Nanobody substitutions against a fungal Arf-GAP domain-containing protein

Target, an Arf-GAP domain-containing protein from fungi: MSINKIATERNQRTLLELVAQPGNDVCADCKSRNPRWASYSLGIFICMNCASIHRKMGTHISKVKSLTMDTWSKEQVEVMKSTGNVKSNAHFNPDETKHPPPTNMIDQERDSDLEKFIRLAYTPRSQIPV

Starting nanobody, numbered sequentially along the chain: QVQLQQSGGGLVQAGGSLRLSCAASGRTFRFGYMGWFRQAPGKEREFVGGINLVAGSTTYADSVRGRFTISRDDAKATVYLQMNSLKPEDTAVYYCATRQYLDASRDPSGYSIWGQGTQVTVSS

Computed backbone of the complex, before any changes:
């Protein structure tokens, strides 16, 4: 039995336990329930739709993996374990009243607003607008 | 534009201590990680340690573990490197640097914004 196979199964189990914890069980960006993707560079659990937006932004900002379909290293799992949605949201979007997650009515408007929200939260900036 | 301003270097006798500071202009919560590197004359820049700016966890190179401590002051947007039990081989220019990702990278190419550098000289 391969040591890599045992470590891979343990890492996946750890991620599935983490994503079930309160705060991680909704998408960090859009708050949809039961996220199955994550950005291991930002320490957040996200839904498939937000994962595709993160992928569009480029790997210089966000690196995403499926919790179940991709292989995770111990180091990547440790980032998720030490971080999570609550801490990461507080760091990247500390004032939700100025940068609220979108809750609009139609998919086209929601996806556009969601992309703007995600770019604002995670794109490096020299200043933050008042 | 974000700039990293370093301070706190100098000359110290072996066994002594120094504290380096790395202050960000703007808000540091937009970056995921702050690393410290050093470069001795004629050598490549090497990782010293760093801090996950979301979780607060720290990582250290083996050569400094137990002697160096990284801390931060979020109100001042400043990260500190406390260097204790200094040795002549710690003599180098020390750099702080940031990256978006939350994990440490020991490769300098993983960092996008660099401080100007601070000389630390440890006499025997």
């Amino acid at each position: 039995m391969s040591i890599n196979k045992i470590a891979t199964e343990r890492n996946q189990r750890t991620l599935l336990e983490l994503v079930a914890q309160p705060g991680n069980d909704v998408c960090a960006d859009c708050k949809s329930r039961n996220p199955r993707w994550a950005s291991y560079s930002l320490g957040i659990f996200i839904c498939m739709n937000c994962a595709s937006i993160h992928r569009k932004m480029g790997t210089h900002i966000s690196k995403v993996k499926s919790l179940t379909m991709d292989t995770w290293s111990k180091e990547q799992v440790e980032v998720m374990k030490s971080t999570g949605n609550v801490k990461s949201n507080a760091h990247f979007n500390p004032d939700e009243t100025k940068h609220p997650p979108p809750t609009n009515m139609i998919d086209q408007e929601r996806d556009s607003d969601l992309e703007k929200f995600i770019r604002l939260a995670y794109t490096p900036r020299s200043q933050i607008p008042v | 534009q974000v700039q990293l301003q370093q301070s706190g270097g100098g000359l110290v006798q072996a066994g002594g201590s120094l504290r380096l500071s790395c202050a960000a202009s703007g808000r540091t919560f937009r970056f995921g990680y702050m690393g410290w590197f050093r470069q001795a004359p004629g050598k490549e820049r090497e990782f010293v340690g760093g801090i996950n700016l979301v979780a607060g966890s720290t990582t250290y190179a083996d050569s400094v573990r137990g002697r160096f401590t990284i801390s931060r002051d979020d109100a001042k947007a400043t990260v500190y490197l406390q260097m204790n039990s200094l040795k002549p081989e710690d003599t180098a220019v020390y750099y702080c640097a940031t990256r978006q990702y939350l994990d440490a990278s020991r490769d300098p190419s993983g960092y996008s914004i660099w401080g100007q550098g601070t000389q630390v000289t440890v006499s025997s």

All structures and outcomes here come from comparing computed predictions, and none is measured.

Round 1. With Leu102 to Ser in its CDR3, does the nanobody bind the target better or worse than the starting design? Prediction: Worse; modelled binding drops. Leu102 makes a backbone-to-backbone hydrogen bond with target Ser41 and rests against target Leu42, Val79 and Thr83. The serine variant cannot be placed reliably, perhaps because a small polar side chain leaves this largely nonpolar patch uncovered. The starting design remains the current lead.

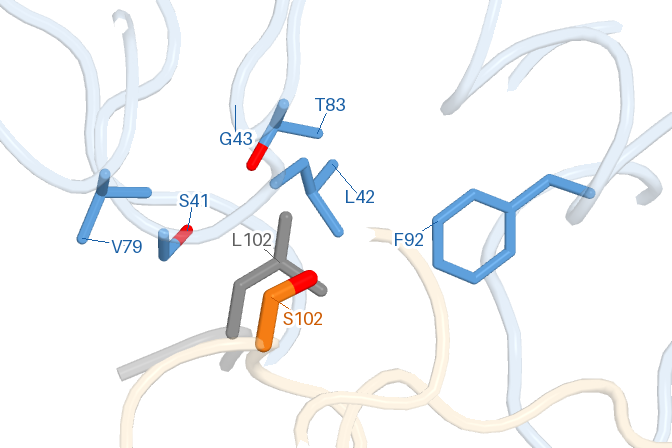
Binder Leu102 to Ser, with the old side chain gray, the new one orange, and target residues including Leu42, Val79 and Thr83 blue. Only one of the repeated predictions is pictured each time, with dashes for its possible hydrogen bonds; the discussion ignores those that don't recur across predictions.

Round 2. What does Tyr101 to Ser, in CDR3, do to affinity? Prediction: It raises the expected affinity. Tyrosine lies against target Ser41, Thr59, His60 and Lys63 and hydrogen-bonds to the Thr59 backbone, whereas serine keeps only the Ser41 contact. These losses do not explain the gain, though the bulky ring may hinder the loop's fit. Ser101 joins the current lead.

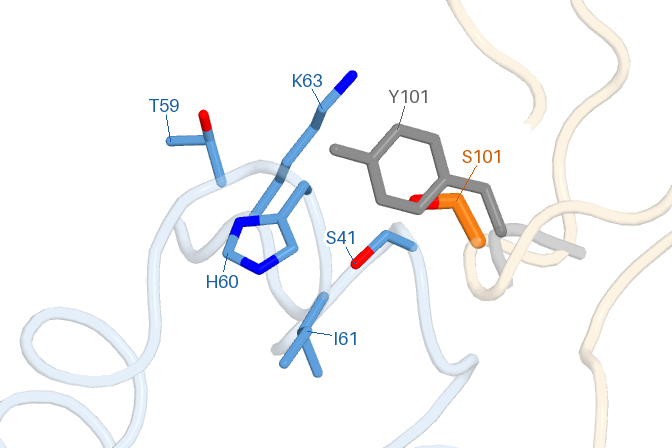
Binder Tyr101 to Ser, with target Ser41, Thr59, His60 and Lys63.

Round 3. Is a variant with Phe29 to Leu, in CDR1, at least as good as the current lead? Prediction: Yes, computed binding roughly matches it. Phenylalanine only grazes target His91, while leucine hydrogen-bonds to it through the binder's backbone, suggesting that neither side chain contributes much. The current lead keeps Phe29.

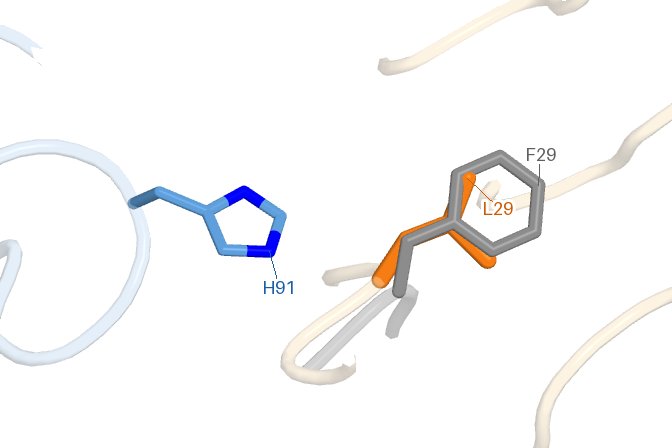
Binder Phe29 to Leu, with target His91.

Round 4. What is the expected outcome of combining Gly26 to Pro and Arg30 to Tyr in CDR1 with Leu102 to His in CDR3? Prediction: Probably much diminished binding. In the current lead, Gly26 has no lasting contact, Arg30 hydrogen-bonds to the backbone of target Phe92 and touches target Pro94, and Leu102 covers its nonpolar patch. The variant has no dependable pose and is dropped. A polar ring at 102 is a plausible cause, but the substitutions cannot be judged separately.

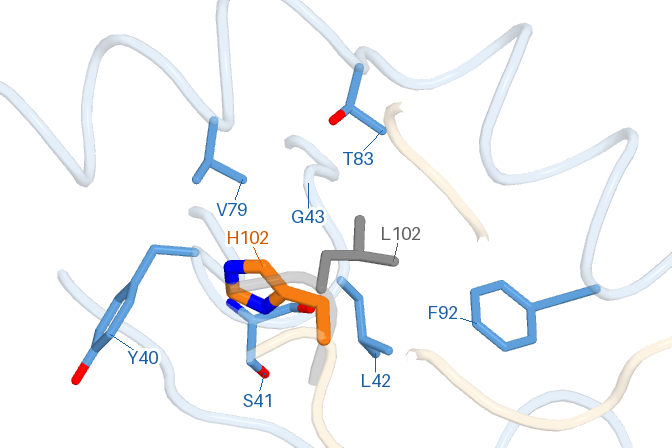
Binder Leu102 to His, with target Ser41, Leu42, Val79 and Thr83.

Round 5. With Arg30 to Trp in CDR1, Ala55 to Asn in CDR2 and Asp103 to Gly in CDR3, does the nanobody bind better or worse? Prediction: Better; modelled binding improves. Asn55 keeps alanine's packing against Ser82, on a target helix, and adds a hydrogen bond to it. Neither Trp30 nor Gly103 makes steady contact, so the arginine's interactions disappear, as does the aspartate's light touch on target Ser41 and Val79. The binder also shifts: its Phe31 trades a backbone hydrogen bond to target His91 for packing against target Thr83, Ser88 and His91, while its Val54 leaves target Thr83 and Lys87. The new bond and the reseated ring may both help, but no single substitution can be credited. All three carry forward.

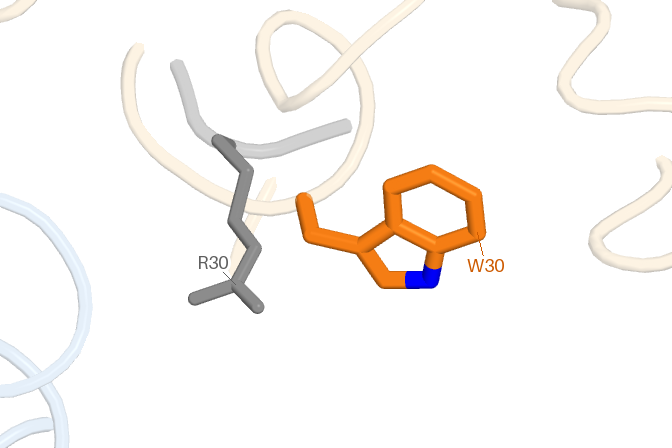
Binder Arg30 to Trp, with the old binder overlaid on the new pose and no target residue near enough to draw.

Round 6. How does Asn55 to His affect affinity? Prediction: It sharply reduces computed affinity. Asparagine packs against and hydrogen-bonds to target Ser82, whereas the histidine variant finds no convincing placement. Histidine can form hydrogen bonds too, but its ring may be too large for a site that accepts alanine and asparagine. Asn55 stays.

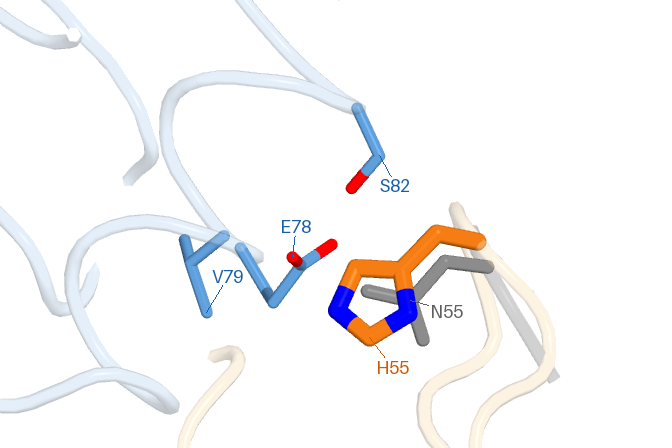
Binder Asn55 to His, with target Glu78, Val79 and Ser82.

Round 7. Does Gln100 to Met, in CDR3, meet the standard of the current lead? Prediction: No, expected binding falls far short. Glutamine sits against target Phe92 and Pro124 and hydrogen-bonds to the backbone of target Tyr122. Methionine is similar in size but lacks the amide, so that bond may be important, although the variant's pose is too uncertain to confirm this. Gln100 stays.

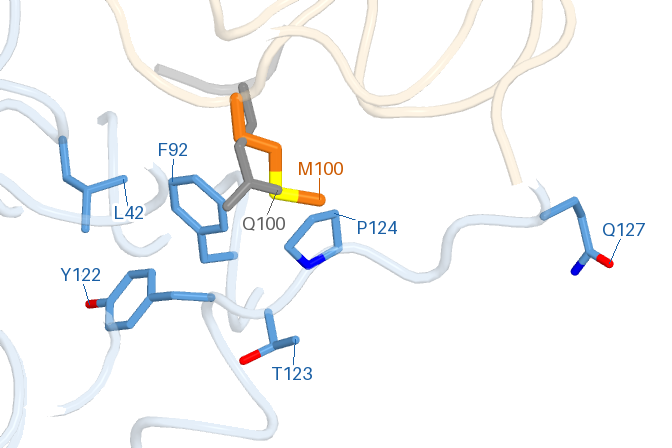
Binder Gln100 to Met, with target Phe92, Tyr122 and Pro124.

Round 8. What should be expected from Asn55 to Asp? Prediction: Probably a large loss of binding. No trustworthy pose emerges. Aspartate has nearly the shape of the asparagine that bonds to target Ser82, but its side chain cannot donate a hydrogen bond, and its negative charge may be unwelcome near target Glu78. The current lead is unchanged.

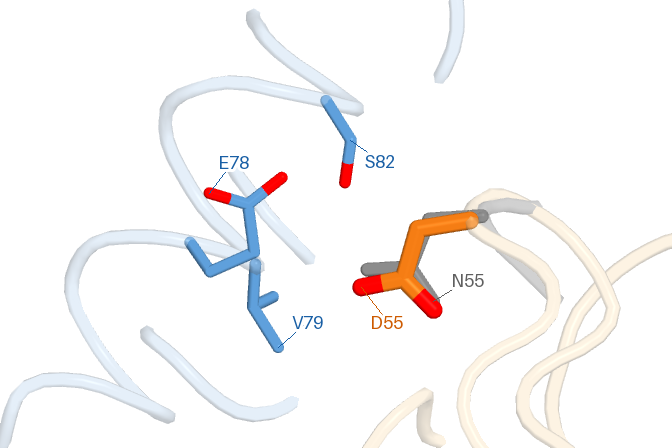
Binder Asn55 to Asp, overlaid on the earlier design's pose, with target Glu78, Val79 and Ser82.

Round 9. Is binding better or worse with Phe31 to Thr in CDR1, plus Gln100 to Glu and Leu102 to Tyr in CDR3? Prediction: Far worse; modelled binding drops steeply. In the current lead, Phe31 nestles among target Thr83, Ser88, His91 and Phe92. The variant removes that ring, puts a charge where glutamine bonds to the target backbone, and enlarges residue 102. Any of these could be responsible, and the variant's contacts cannot be assigned reliably. None is kept.

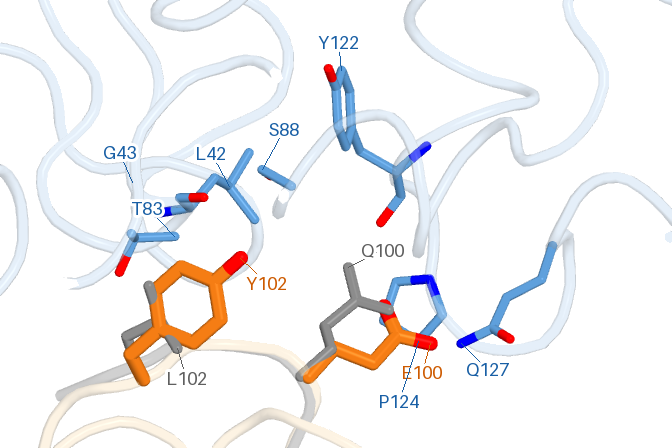
Binder Leu102 to Tyr and Gln100 to Glu, overlaid on the earlier design's pose, with target Leu42, Thr83, Tyr122 and Pro124.

Round 10. What happens to affinity with Gln100 to Arg? Prediction: Computed affinity falls greatly. Glutamine's contacts with target Phe92, Tyr122 and Pro124 give way to an uncertain pose. Arginine can donate hydrogen bonds, so that ability alone seems insufficient, and its length or charge may not suit the site. Gln100 stays.

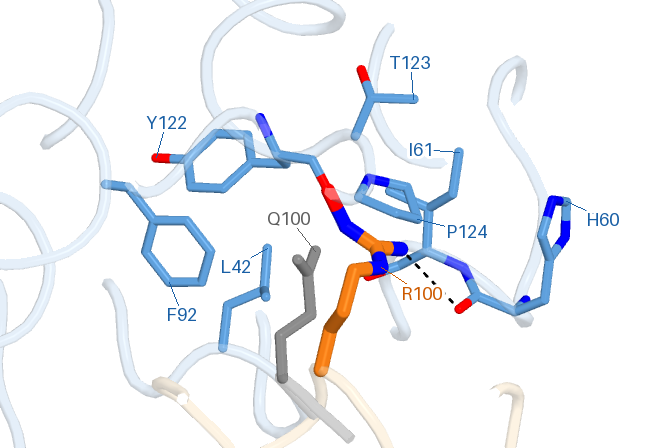
Binder Gln100 to Arg, with target Phe92, Tyr122 and Pro124.

Round 11. Does a variant with Phe31 to Trp, Gln100 to Asn and Ser101 to Thr at least equal the current lead? Prediction: No, expected binding falls well below it. The complex is too uncertain to read. Tryptophan may crowd phenylalanine's site, asparagine may not reach the backbone of target Tyr122, and threonine adds a branch where serine only brushes target Ser41. Each change looks conservative, but their effects are not separable, and none is retained.

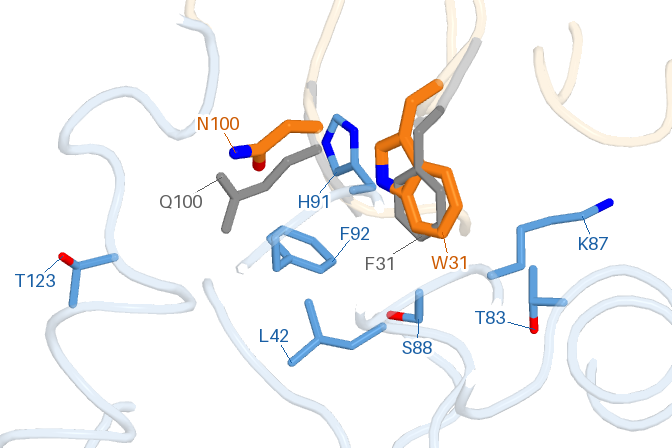
Binder Phe31 to Trp and Gln100 to Asn, with target Thr83, Ser88, His91 and Phe92.

Round 12. What is the likely result of Gly103 to Glu, in CDR3? Prediction: Probably improved binding. Glycine has no steady partner, whereas glutamate lies against target Lys63 and forms a salt bridge with it. This charge pair apparently outweighs the loss of contact between binder Val54 and target Ser82. The original aspartate makes no such bridge, possibly because it is shorter, though the pose also differs in those earlier designs. Glu103 joins the current lead.

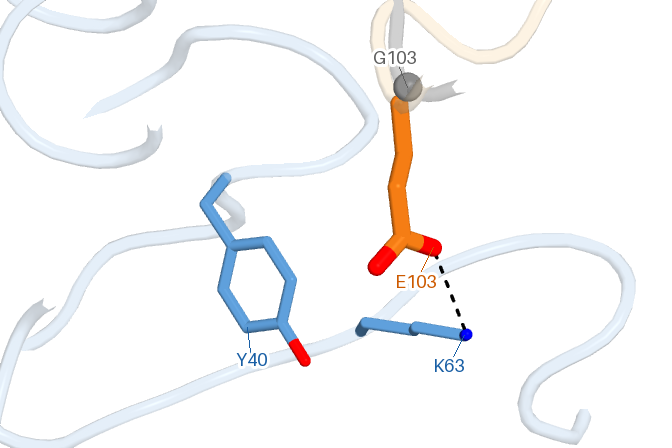
Binder Gly103 to Glu, with target Tyr40 and Lys63.

Round 13. Does the Gln100 to Trp variant bind better or worse than the current lead? Prediction: Much worse; computed binding drops sharply. Tryptophan still meets target Phe92 and packs against target Tyr122, but glutamine's hydrogen bond to the Tyr122 backbone is gone. Aromatic packing appears to be a poor replacement for a well-placed amide. Gln100 stays.

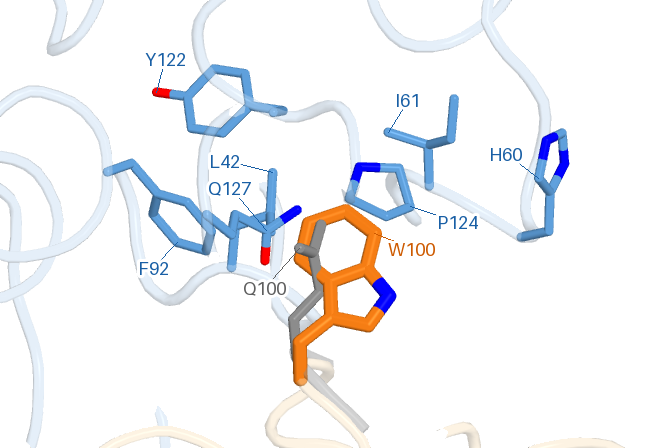
Binder Gln100 to Trp, with target Phe92, Tyr122 and Pro124.

Round 14. What does Ser101 to Ala do to affinity? Prediction: It leaves modelled affinity about the same. Alanine packs against target Ser41, which serine only skims. Binder Val54 regains target Ser82, and binder Glu103 gains packing and a hydrogen bond with target Ser41 while losing its packing against target Lys63. The hydroxyl at 101 seems dispensable, but the current lead keeps serine.

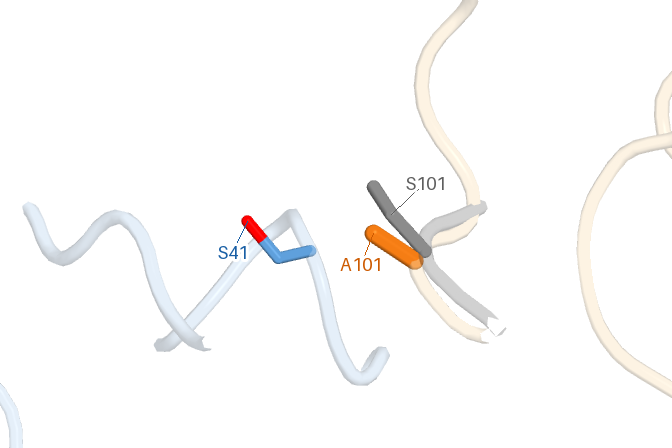
Binder Ser101 to Ala, with target Ser41.

Round 15. Does Phe31 to Tyr clear the bar set by the current lead? Prediction: No, expected binding falls far short. Phenylalanine contacts target Thr83, Ser88, His91 and Phe92, while tyrosine holds no steady contact and the binder shifts. Binder Trp30 gains a backbone hydrogen bond to target His91, and binder Val54 meets target Thr83 and Lys87, but binder Gln100 and Glu103 lose their packing against target Phe92 and Lys63, respectively. The site probably cannot accommodate the added hydroxyl. Phe31 stays.

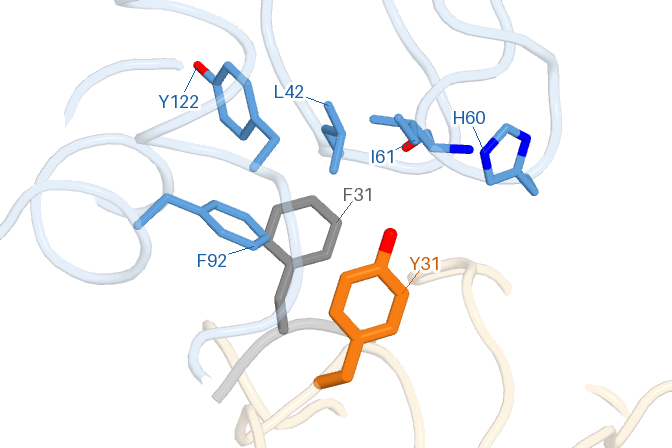
Binder Phe31 to Tyr, with the old binder overlaid on the new pose, and target Leu42, His60, Ile61, Phe92 and Tyr122.

The best design overall comes from round 12 and differs from the start by Arg30 to Trp, Ala55 to Asn, Tyr101 to Ser and Asp103 to Glu. It is predicted to bind far better than the starting nanobody, with moderate confidence in the modelled interface.

Final sequence: QVQLQQSGGGLVQAGGSLRLSCAASGRTFWFGYMGWFRQAPGKEREFVGGINLVNGSTTYADSVRGRFTISRDDAKATVYLQMNSLKPEDTAVYYCATRQSLEASRDPSGYSIWGQGTQVTVSS

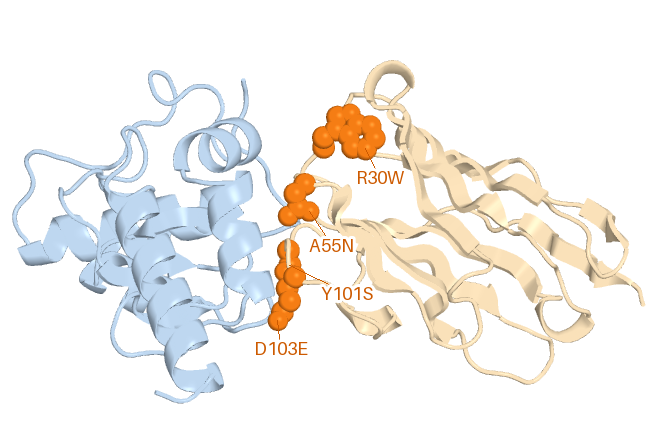
The whole final complex, with the target pale blue, the binder pale orange and side chains that differ from the start as orange spheres.

Against this target, the predictions favor two nonpolar anchors supported by polar contacts. Binder position 31 suits a plain phenyl ring against target Thr83, Ser88, His91 and Phe92. Position 102 suits leucine, covering target Leu42, Val79 and Thr83 while its backbone pairs with target Ser41. Neutral amides are favored at binder positions 55 and 100, with asparagine bonding to target Ser82 and glutamine to the backbone of target Tyr122. Glutamate at 103 supplies a negative charge for target Lys63.

The predictions also favor a small residue, serine or alanine, over tyrosine at binder position 101, and accept either phenylalanine or leucine at 29. They disfavor tyrosine at 31, histidine or aspartate at 55, serine at 102, and methionine, arginine or tryptophan at 100.